The binder covers a face of glutaredoxin that runs from the active-site cysteine loop, across an exposed stretch of backbone, to the start of an acidic helix, with a partly hydrophobic patch off to one side.

Target sequence: MVKVNMYCTAVCPYCQMAEALLRQKGVQEIVKIRVDLEPALRAEMVRRTGRRTVPQIFIGDTHVGGYDELAALNRSGKLEALLAGGG

Starting binder: GDEDEEEKEKIQPFFYEDKNGDWVDGYLFAKIFINPKLNKIRARFKAIVIKKINGEYELIEVEMEATFKLKDFKSMDELIEALVDKVIEKLQ

Structure prediction before any mutation:
């Protein structure tokens, strides 16, 4: 199973929803990158994604995006393949 | 017609770096109306940001409306980023 990283904040309902979806799909470990704790992590997220919203989800090296993009990937049936390393 | 519109509500945390190099935290509250037949999105949205002014943090509120073509966006997350861009533009 590939590594999952999620840029997030402490108070983030969409982050909680993304985590719940990933765990439902068998992800046991999610590396949470708390951008609210360090300015450098905010800058890193913007540099990597061009985005200013949380969550931002990476599965391996693939930037999936935010919660809505993760949910769409799941509905299309592509999330499981990506988690298995097909991405 | 208006009867073909889908309504969505989003409450979205965001942040940006202002012109002074200070990180600003905000919340976007958006009502989004999507009409697939007309390839049209209408958004009515408000942002509340926490900004440092004279060494103290203050809440700033802005309200905006915008219209977009539905086909310009691959996802709701892309639309939300476009709304955030408009908020930042207004605040600067």
């Amino acid at each position: 199973m590939v590594k999952v990283n999620m840029y997030c904040t402490a108070v983030c309902p969409y982050c909680q929803m993304a985590e719940a979806l990933l765990r439902q799909k068998g992800v046991q470990e999610i590396v949470k990158i708390r951008v609210d704790l360090e300015p450098a992590l905010r800058a890193e997220m913007v540099r990597r994604t061009g985005r200013r919203t949380v969550p931002q989800i990476f599965i391996g090296d693939t930037h999936v995006g935010g919660y809505d993009e993760l949910a769409a990937l799941n509905r299309s049936g592509k999330l499981e393949a990506l988690l298995a390393g097909g991405g | 017609g208006d009867e073909d519109e889908e309504e969505k509500e989003k409450i979205q945390p965001f942040f940006y770096e202002d012109k002074n190099g200070d990180w600003v935290d905000g919340y976007l509250f958006a009502k989004i109306f999507i009409n697939p037949k007309l390839n049209k999105i209408r958004a009515r949205f408000k942002a509340i940001v926490i900004k440092k002014i004279n060494g103290e943090y203050e809440l700033i509120e802005v309200e905006m409306e915008a219209t977009f073509k539905l086909k310009d966006f691959k996802s709701m997350d892309e639309l939300i980023e476009a709304l955030v861009d408009k908020v930042i533009e207004k605040l600067q």

All structures and binding effects here are computed; none of these proteins has been made or measured.

At the outset, the binder's second strand lies along the target's Arg52–Val54 loop, its third strand faces the helix bearing the target's Arg42, and its own helix reaches from the target's Asp68 and Glu69 to Arg52. Each trial mutates the incumbent, the best design so far, and is judged against it.

The first trial puts asparagine in place of the binder's Pro13 and arginine in place of its Glu81, and predicted affinity decreases sharply. Pro13 only grazes the target, but Glu81 hydrogen-bonds to the target's Thr53 and the backbone of Arg52 and Thr53. The variant has no reliable pose. A positive charge beside the target's Arg51 and Arg52 is a plausible cause, though losing the rigid proline may also matter.

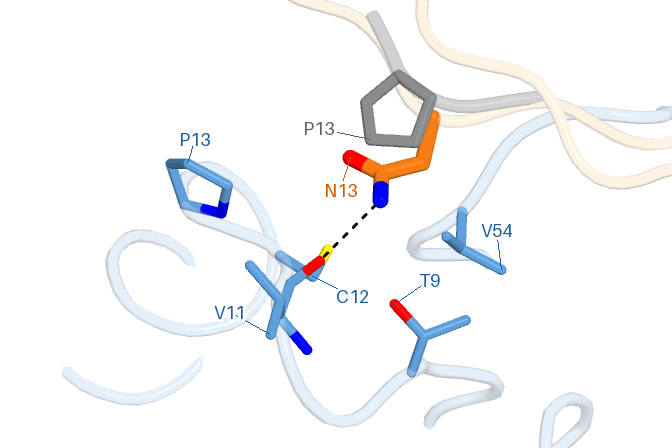
Asparagine in place of binder Pro13 near the target's Cys12 and Val54, with the old side chain gray, the new one orange and target residues blue. These views use one predicted model apiece and draw its polar contacts as dashes; the text goes by what most predictions agree on, which may be fewer bonds.

With tyrosine in place of the binder's Phe14 and glutamine in place of its Glu78, predicted binding is reduced. Either ring only brushes the target's Arg52 and Thr53. Glutamine removes a like charge near the target's Glu69, and binder Asp77 gains a salt bridge to Arg51, but binder Lys10 and Ser75 lose hydrogen bonds to the target's Tyr14 and Glu69, perhaps outweighing those gains.

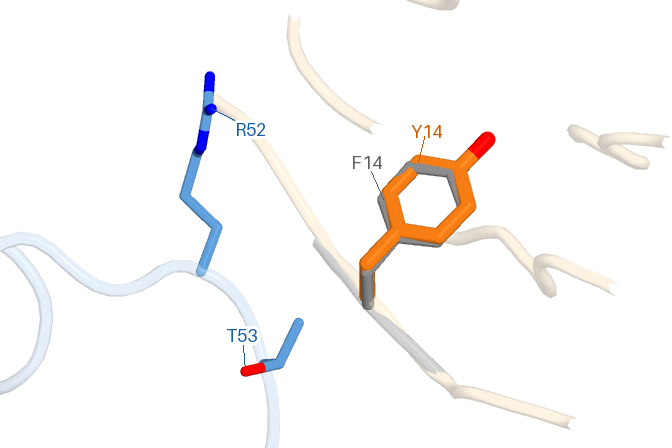
Tyrosine in place of binder Phe14, beside the target's Arg52 and Thr53.

Arginine in place of the binder's Phe15, with glutamate in place of its Asp25, is predicted to destabilize the complex severely. Phe15 sits against the target's Val35, Arg42 and Met45, while Asp25 forms a salt bridge with Arg42. The variant cannot be placed confidently, but arginine would bring charge into a greasy site beside another arginine.

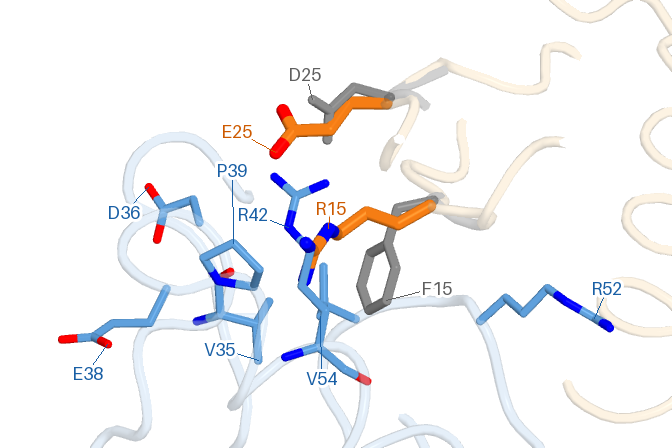
Arginine and glutamate in place of binder Phe15 and Asp25, laid onto the earlier pose near the target's Val35 and Arg42.

A binder with isoleucine in place of Phe15, tryptophan in place of Glu81 and glutamate in place of Ile88 ranks far lower. No dependable pose emerges. The mutations remove the ring from the target's Val35 patch, the carboxylate from its Thr53 and a hydrophobic neighbor from its Arg52, so the blame cannot be apportioned.

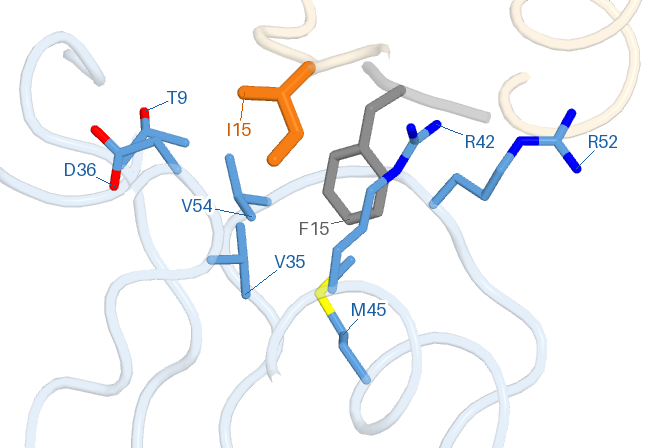
Isoleucine in place of binder Phe15, among the target's Val35, Arg42 and Met45.

Next the binder takes asparagine in place of Phe14, leucine in place of Met76 and methionine in place of Glu81. Predicted affinity decreases steeply, and the docking is again uncertain. Methionine cannot reproduce glutamate's hydrogen bonds to the target's Arg52–Thr53 loop, which makes position 81 a recurring suspect, though it has not changed alone.

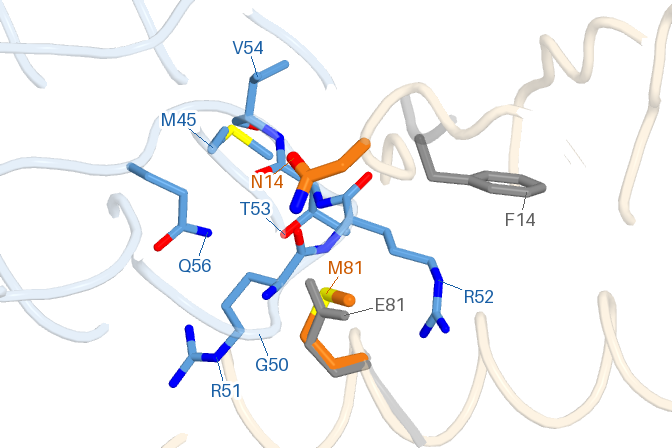
Methionine and asparagine in place of binder Glu81 and Phe14, laid onto the earlier pose by the target's Arg52 and Thr53.

On the binder's third strand, methionine in place of Trp23 and glutamate in place of Asp25 leave predicted binding greatly reduced, with no trustworthy pose. The broad indole rests on the target's Pro39, Arg42 and Ala43, a surface that flexible methionine probably covers less well. Glutamate keeps the charge, but its extra length may misalign the salt bridge to Arg42.

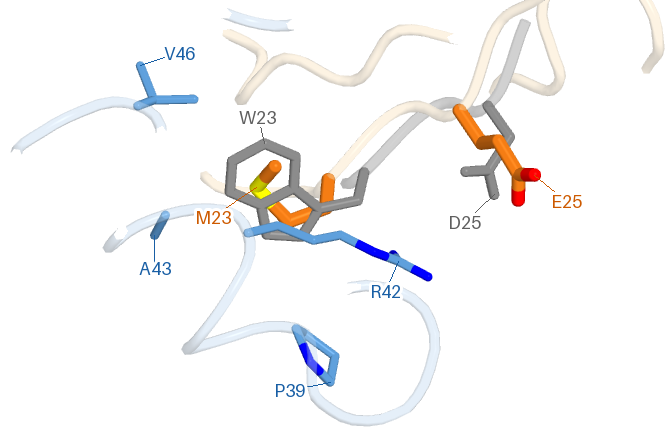
Methionine and glutamate in place of binder Trp23 and Asp25, facing the target's Pro39, Arg42 and Ala43.

With histidine in place of the binder's Gln12 and leucine in place of its Met76, predicted affinity increases. Histidine stays against the target's Tyr14 but gives up glutamine's contact with Thr53 and hydrogen bond to the Val54 backbone. Leucine, like methionine, lies against the target's Asp68. Binder Pro13 now packs against the target's Cys12 and Val54, and binder Phe14 against Thr53, suggesting a better-seated strand. This becomes the incumbent.

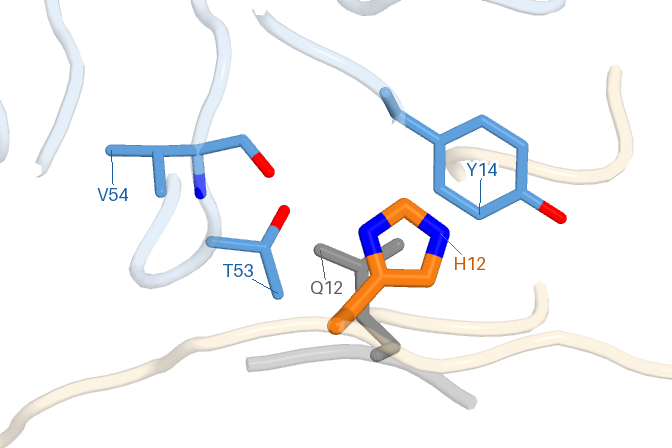
Histidine in place of binder Gln12, near the target's Tyr14, Thr53 and Val54.

Glutamine in place of the binder's His12, together with leucine in place of its Phe15, ranks lower. Glutamine recovers its hydrogen bond to the target's Val54, and leucine retains Arg42 and Met45 but no longer reaches Val35. The strand also loses its new packing on the target's Cys12 and Thr53. Leucine may underfill the site.

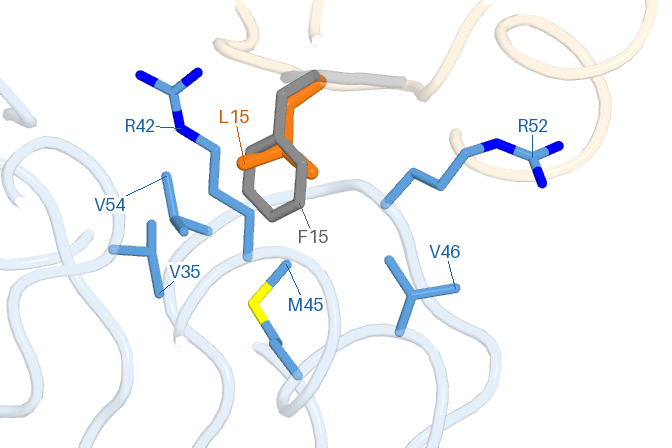
Leucine in place of binder Phe15, with the target's Val35, Arg42 and Met45.

In the loop before that strand, leucine in place of the binder's Lys10 and proline in place of its Ile11 are predicted to stabilize the complex. Lysine's hydrogen bond to the target's Tyr14 and salt bridge to Asp68 go, though binder Lys8 takes over the bridge. Leucine lies against the target's Pro13 and Tyr14, and proline also meets Pro13. Nonpolar cover seems to suit these exposed rings, and proline may stiffen the loop. Both mutations are carried forward.

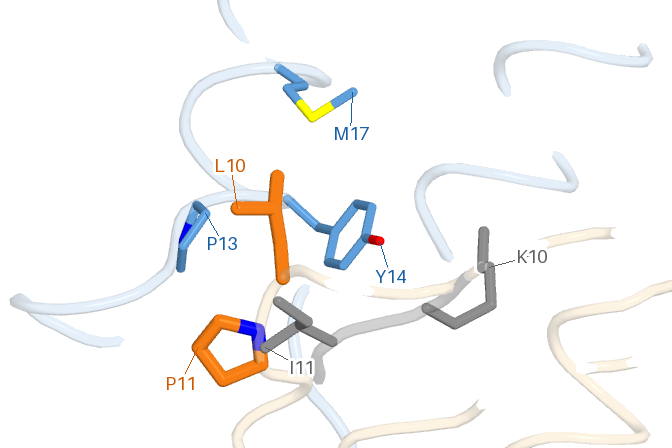
Leucine and proline in place of binder Lys10 and Ile11 by the target's Pro13 and Tyr14, with the old binder laid onto the new pose.

Predicted binding is essentially unchanged when the binder has aspartate in place of Gly1, glutamine in place of His12 and alanine in place of Val24. Position 1 stays clear of the target, alanine just skims its Arg42, and glutamine regains Thr53 and Val54 while keeping Tyr14. The incumbent stands.

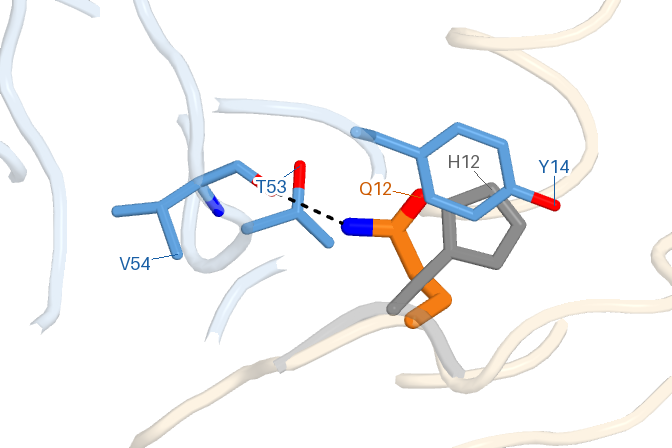
Glutamine in place of binder His12, beside the target's Tyr14, Thr53 and Val54.

With proline in place of the binder's Leu10, alanine in place of its Glu78 and aspartate in place of its Glu81, predicted affinity decreases. Proline still covers the target's Pro13 and Tyr14, and alanine removes a like charge near Glu69. Aspartate, however, touches only the target's Arg51, with glutamate's hydrogen bonds to Arg52 and Thr53 gone. The charge is the same, so reach probably matters here.

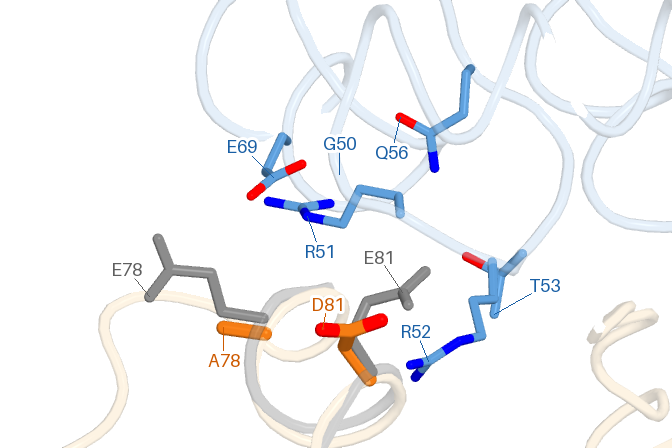
Aspartate and alanine in place of binder Glu81 and Glu78, near the target's Arg51, Arg52, Thr53 and Glu69.

In the binder's helix, alanine in place of Ile80 and isoleucine in place of Val87 rank about level with the incumbent. Ile80 only grazes the target's Thr53, and neither new side chain makes a lasting contact. Binder Lys8 loses its salt bridge to the target's Asp68 at no evident cost.

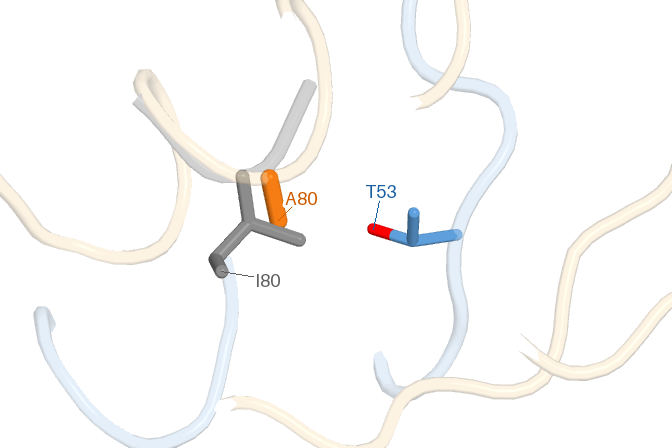
Alanine in place of binder Ile80, near the target's Thr53.

Arginine in place of the binder's Glu63, again with isoleucine in place of its Val87, leaves predicted affinity much the same. Neither position engages the target before or after, which likely explains why even a charge reversal is tolerated.

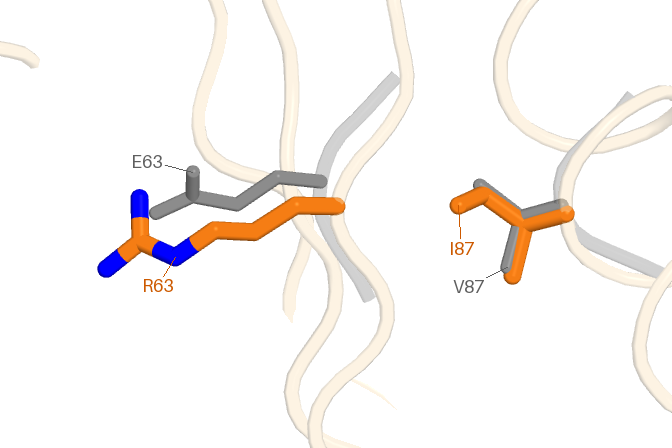
Arginine and isoleucine in place of binder Glu63 and Val87, with no target residue close enough to draw.

Pairing glutamine in place of the binder's His12 with arginine in place of its Glu63 also leaves predicted binding about the same. Glutamine again hydrogen-bonds to the target's Val54 backbone, and position 63 remains out of contact. Histidine and glutamine thus look interchangeable in this background, hinting that Leu76 contributed to the earlier gain and Leu15 to the earlier loss.

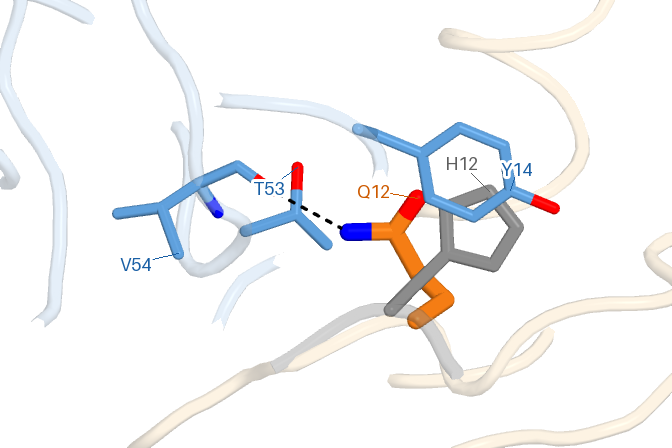
Glutamine in place of binder His12, with the target's Tyr14, Thr53 and Val54.

A binder carrying tyrosine in place of Phe14, proline in place of Ser75 and glutamine in place of Asp77 ranks much lower. Tyrosine keeps the contact with the target's Thr53, but proline loses serine's hydrogen bond to Glu69. Asp77 hydrogen-bonds to the backbone of the target's Gly66, Asp68 and Glu69, whereas glutamine turns toward Arg51 and Thr53. Aspartate probably caps the start of that helix, where free backbone amides welcome a carboxylate despite the acidic side chains nearby.

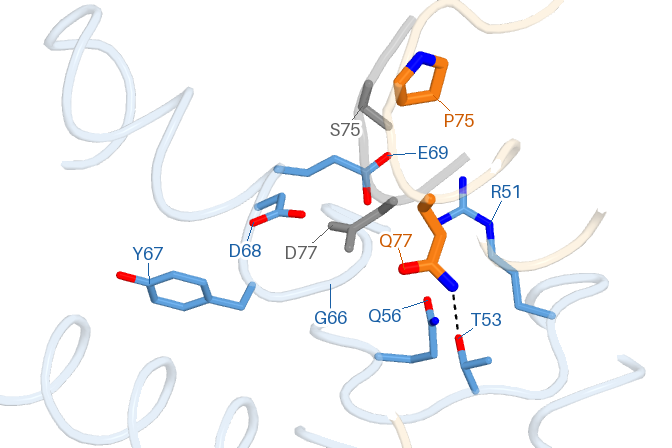
Glutamine and proline in place of binder Asp77 and Ser75, by the target's Thr53, Gly66, Asp68 and Glu69.

Isoleucine in place of the binder's Phe14 and tryptophan in place of its Asp85 are predicted to destabilize the complex strongly. Isoleucine scarcely reaches the target's Thr53, and tryptophan trades a salt bridge with Arg52 for packing alone. Binder Pro13 also loses its backbone hydrogen bond to the target's Val54, so the strand pairing appears to loosen.

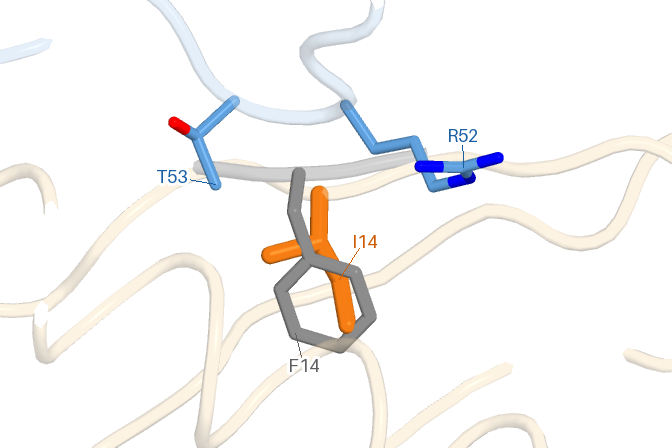
Isoleucine in place of binder Phe14, next to the target's Arg52 and Thr53.

With glutamate in place of the binder's Lys8, methionine in place of its Glu9 and valine in place of its Ile53, predicted binding is improved. The mutated residues' own contacts do not explain this: position 8 loses its salt bridge to the target's Asp68, position 9 still only brushes Tyr14, and position 53 lies off the interface. The benefit may be indirect, since binder Tyr27 now packs against the target's Val11 and hydrogen-bonds to its backbone, while the backbone of binder Leu10 bonds to Tyr14. All three mutations enter the incumbent.

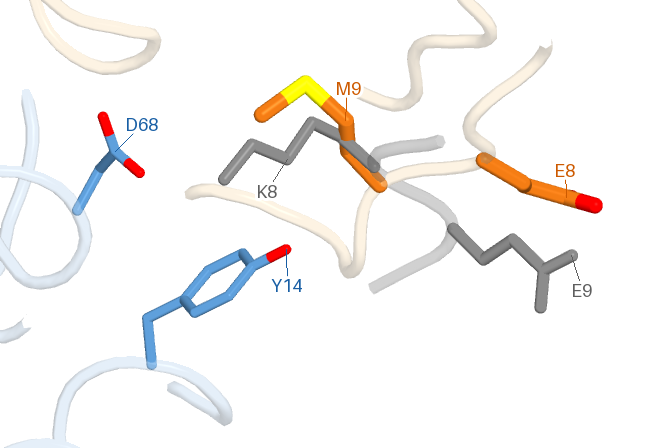
Glutamate and methionine in place of binder Lys8 and Glu9, near the target's Tyr14 and Asp68.

Predicted affinity decreases with tryptophan in place of the binder's Phe15 and alanine in place of its Leu76. The larger ring reaches the target's Thr9 and Val54 but leaves Met45, and binder Tyr27 loses its packing on Val11. Alanine still contacts the target's Asp68, with less side chain to bury. Either a shifted ring or thinner packing could account for the loss.

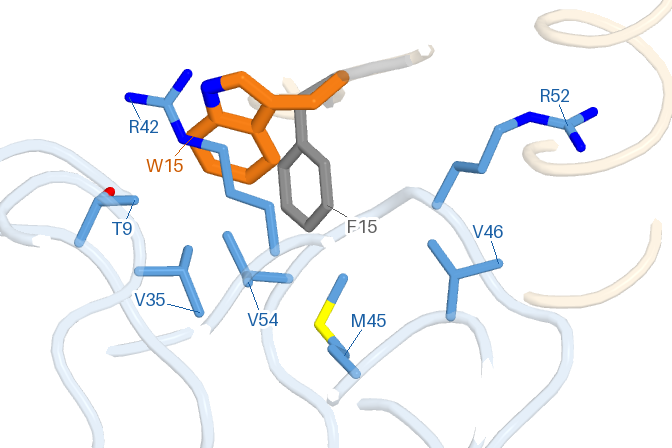
Tryptophan in place of binder Phe15, among the target's Thr9, Val35, Met45 and Val54.

When the binder takes tyrosine in place of Pro13, glutamine in place of Asp77 and isoleucine in place of Val84, predicted binding is greatly reduced. Tyrosine reaches the target's Thr9 and Arg42 but forfeits proline's packing on Cys12 and backbone bond to Val54. Glutamine again swings toward the target's Arg51 and Thr53, giving up most of aspartate's hold on the acidic helix. Isoleucine lies on Arg52 just as valine does, so the other two mutations are likelier causes.

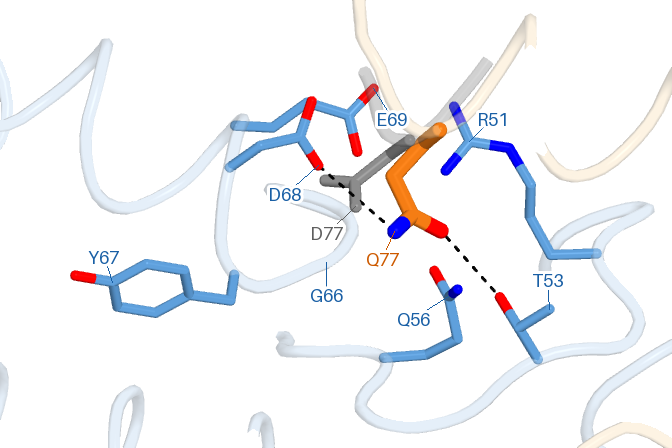
Glutamine in place of binder Asp77, with the target's Arg51, Thr53, Asp68 and Glu69.

The best design overall carries Glu8, Met9, Leu10, Pro11, His12, Val53 and Leu76. It ranks far higher than the starting binder, and its interface is predicted with confidence.

Final binder: GDEDEEEEMLPHPFFYEDKNGDWVDGYLFAKIFINPKLNKIRARFKAIVIKKVNGEYELIEVEMEATFKLKDFKSLDELIEALVDKVIEKLQ

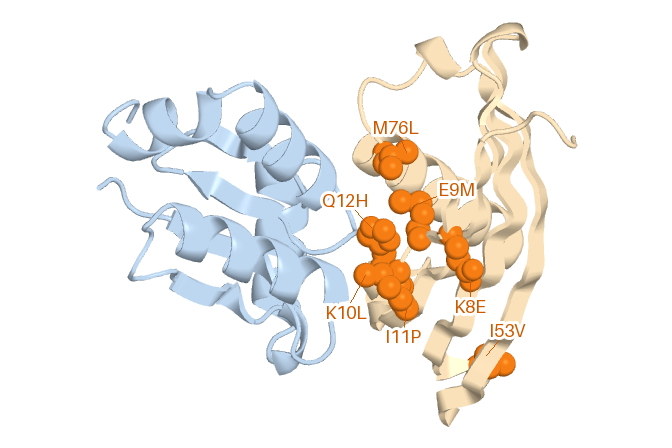
The final complex, with the target pale blue, the binder pale orange and side chains that differ from the start as orange spheres.

For this target, the predictions favor a strand that pairs with the Arg52–Val54 backbone, though every preference is inferred from combined mutations. Binder position 13 suits proline, against the target's Cys12 and Val54, and position 14 suits phenylalanine over Thr53. Position 15 suits phenylalanine, spanning the target's Val35, Arg42 and Met45; smaller, larger and charged replacements all appear in lower-ranking designs. Binder Trp23 and Asp25 supply a broad ring and a salt bridge at the target's Arg42. A nonpolar residue at binder position 10 covers the target's Pro13 and Tyr14, while position 12 accepts histidine or glutamine.

Along the binder's helix, the predictions favor precisely placed acids: aspartate at 77 for the target's Gly66–Glu69 backbone, glutamate at 81 for Arg52 and Thr53, and aspartate at 85 for the Arg52 side chain. Binder Ser75 and Leu76 flank the target's acidic pair, and Val84 and Ile88 lie along its Arg52. The models argue against neutralizing those binder acids, shortening Glu81 or disturbing the strand pairing, even when new contacts appear in exchange.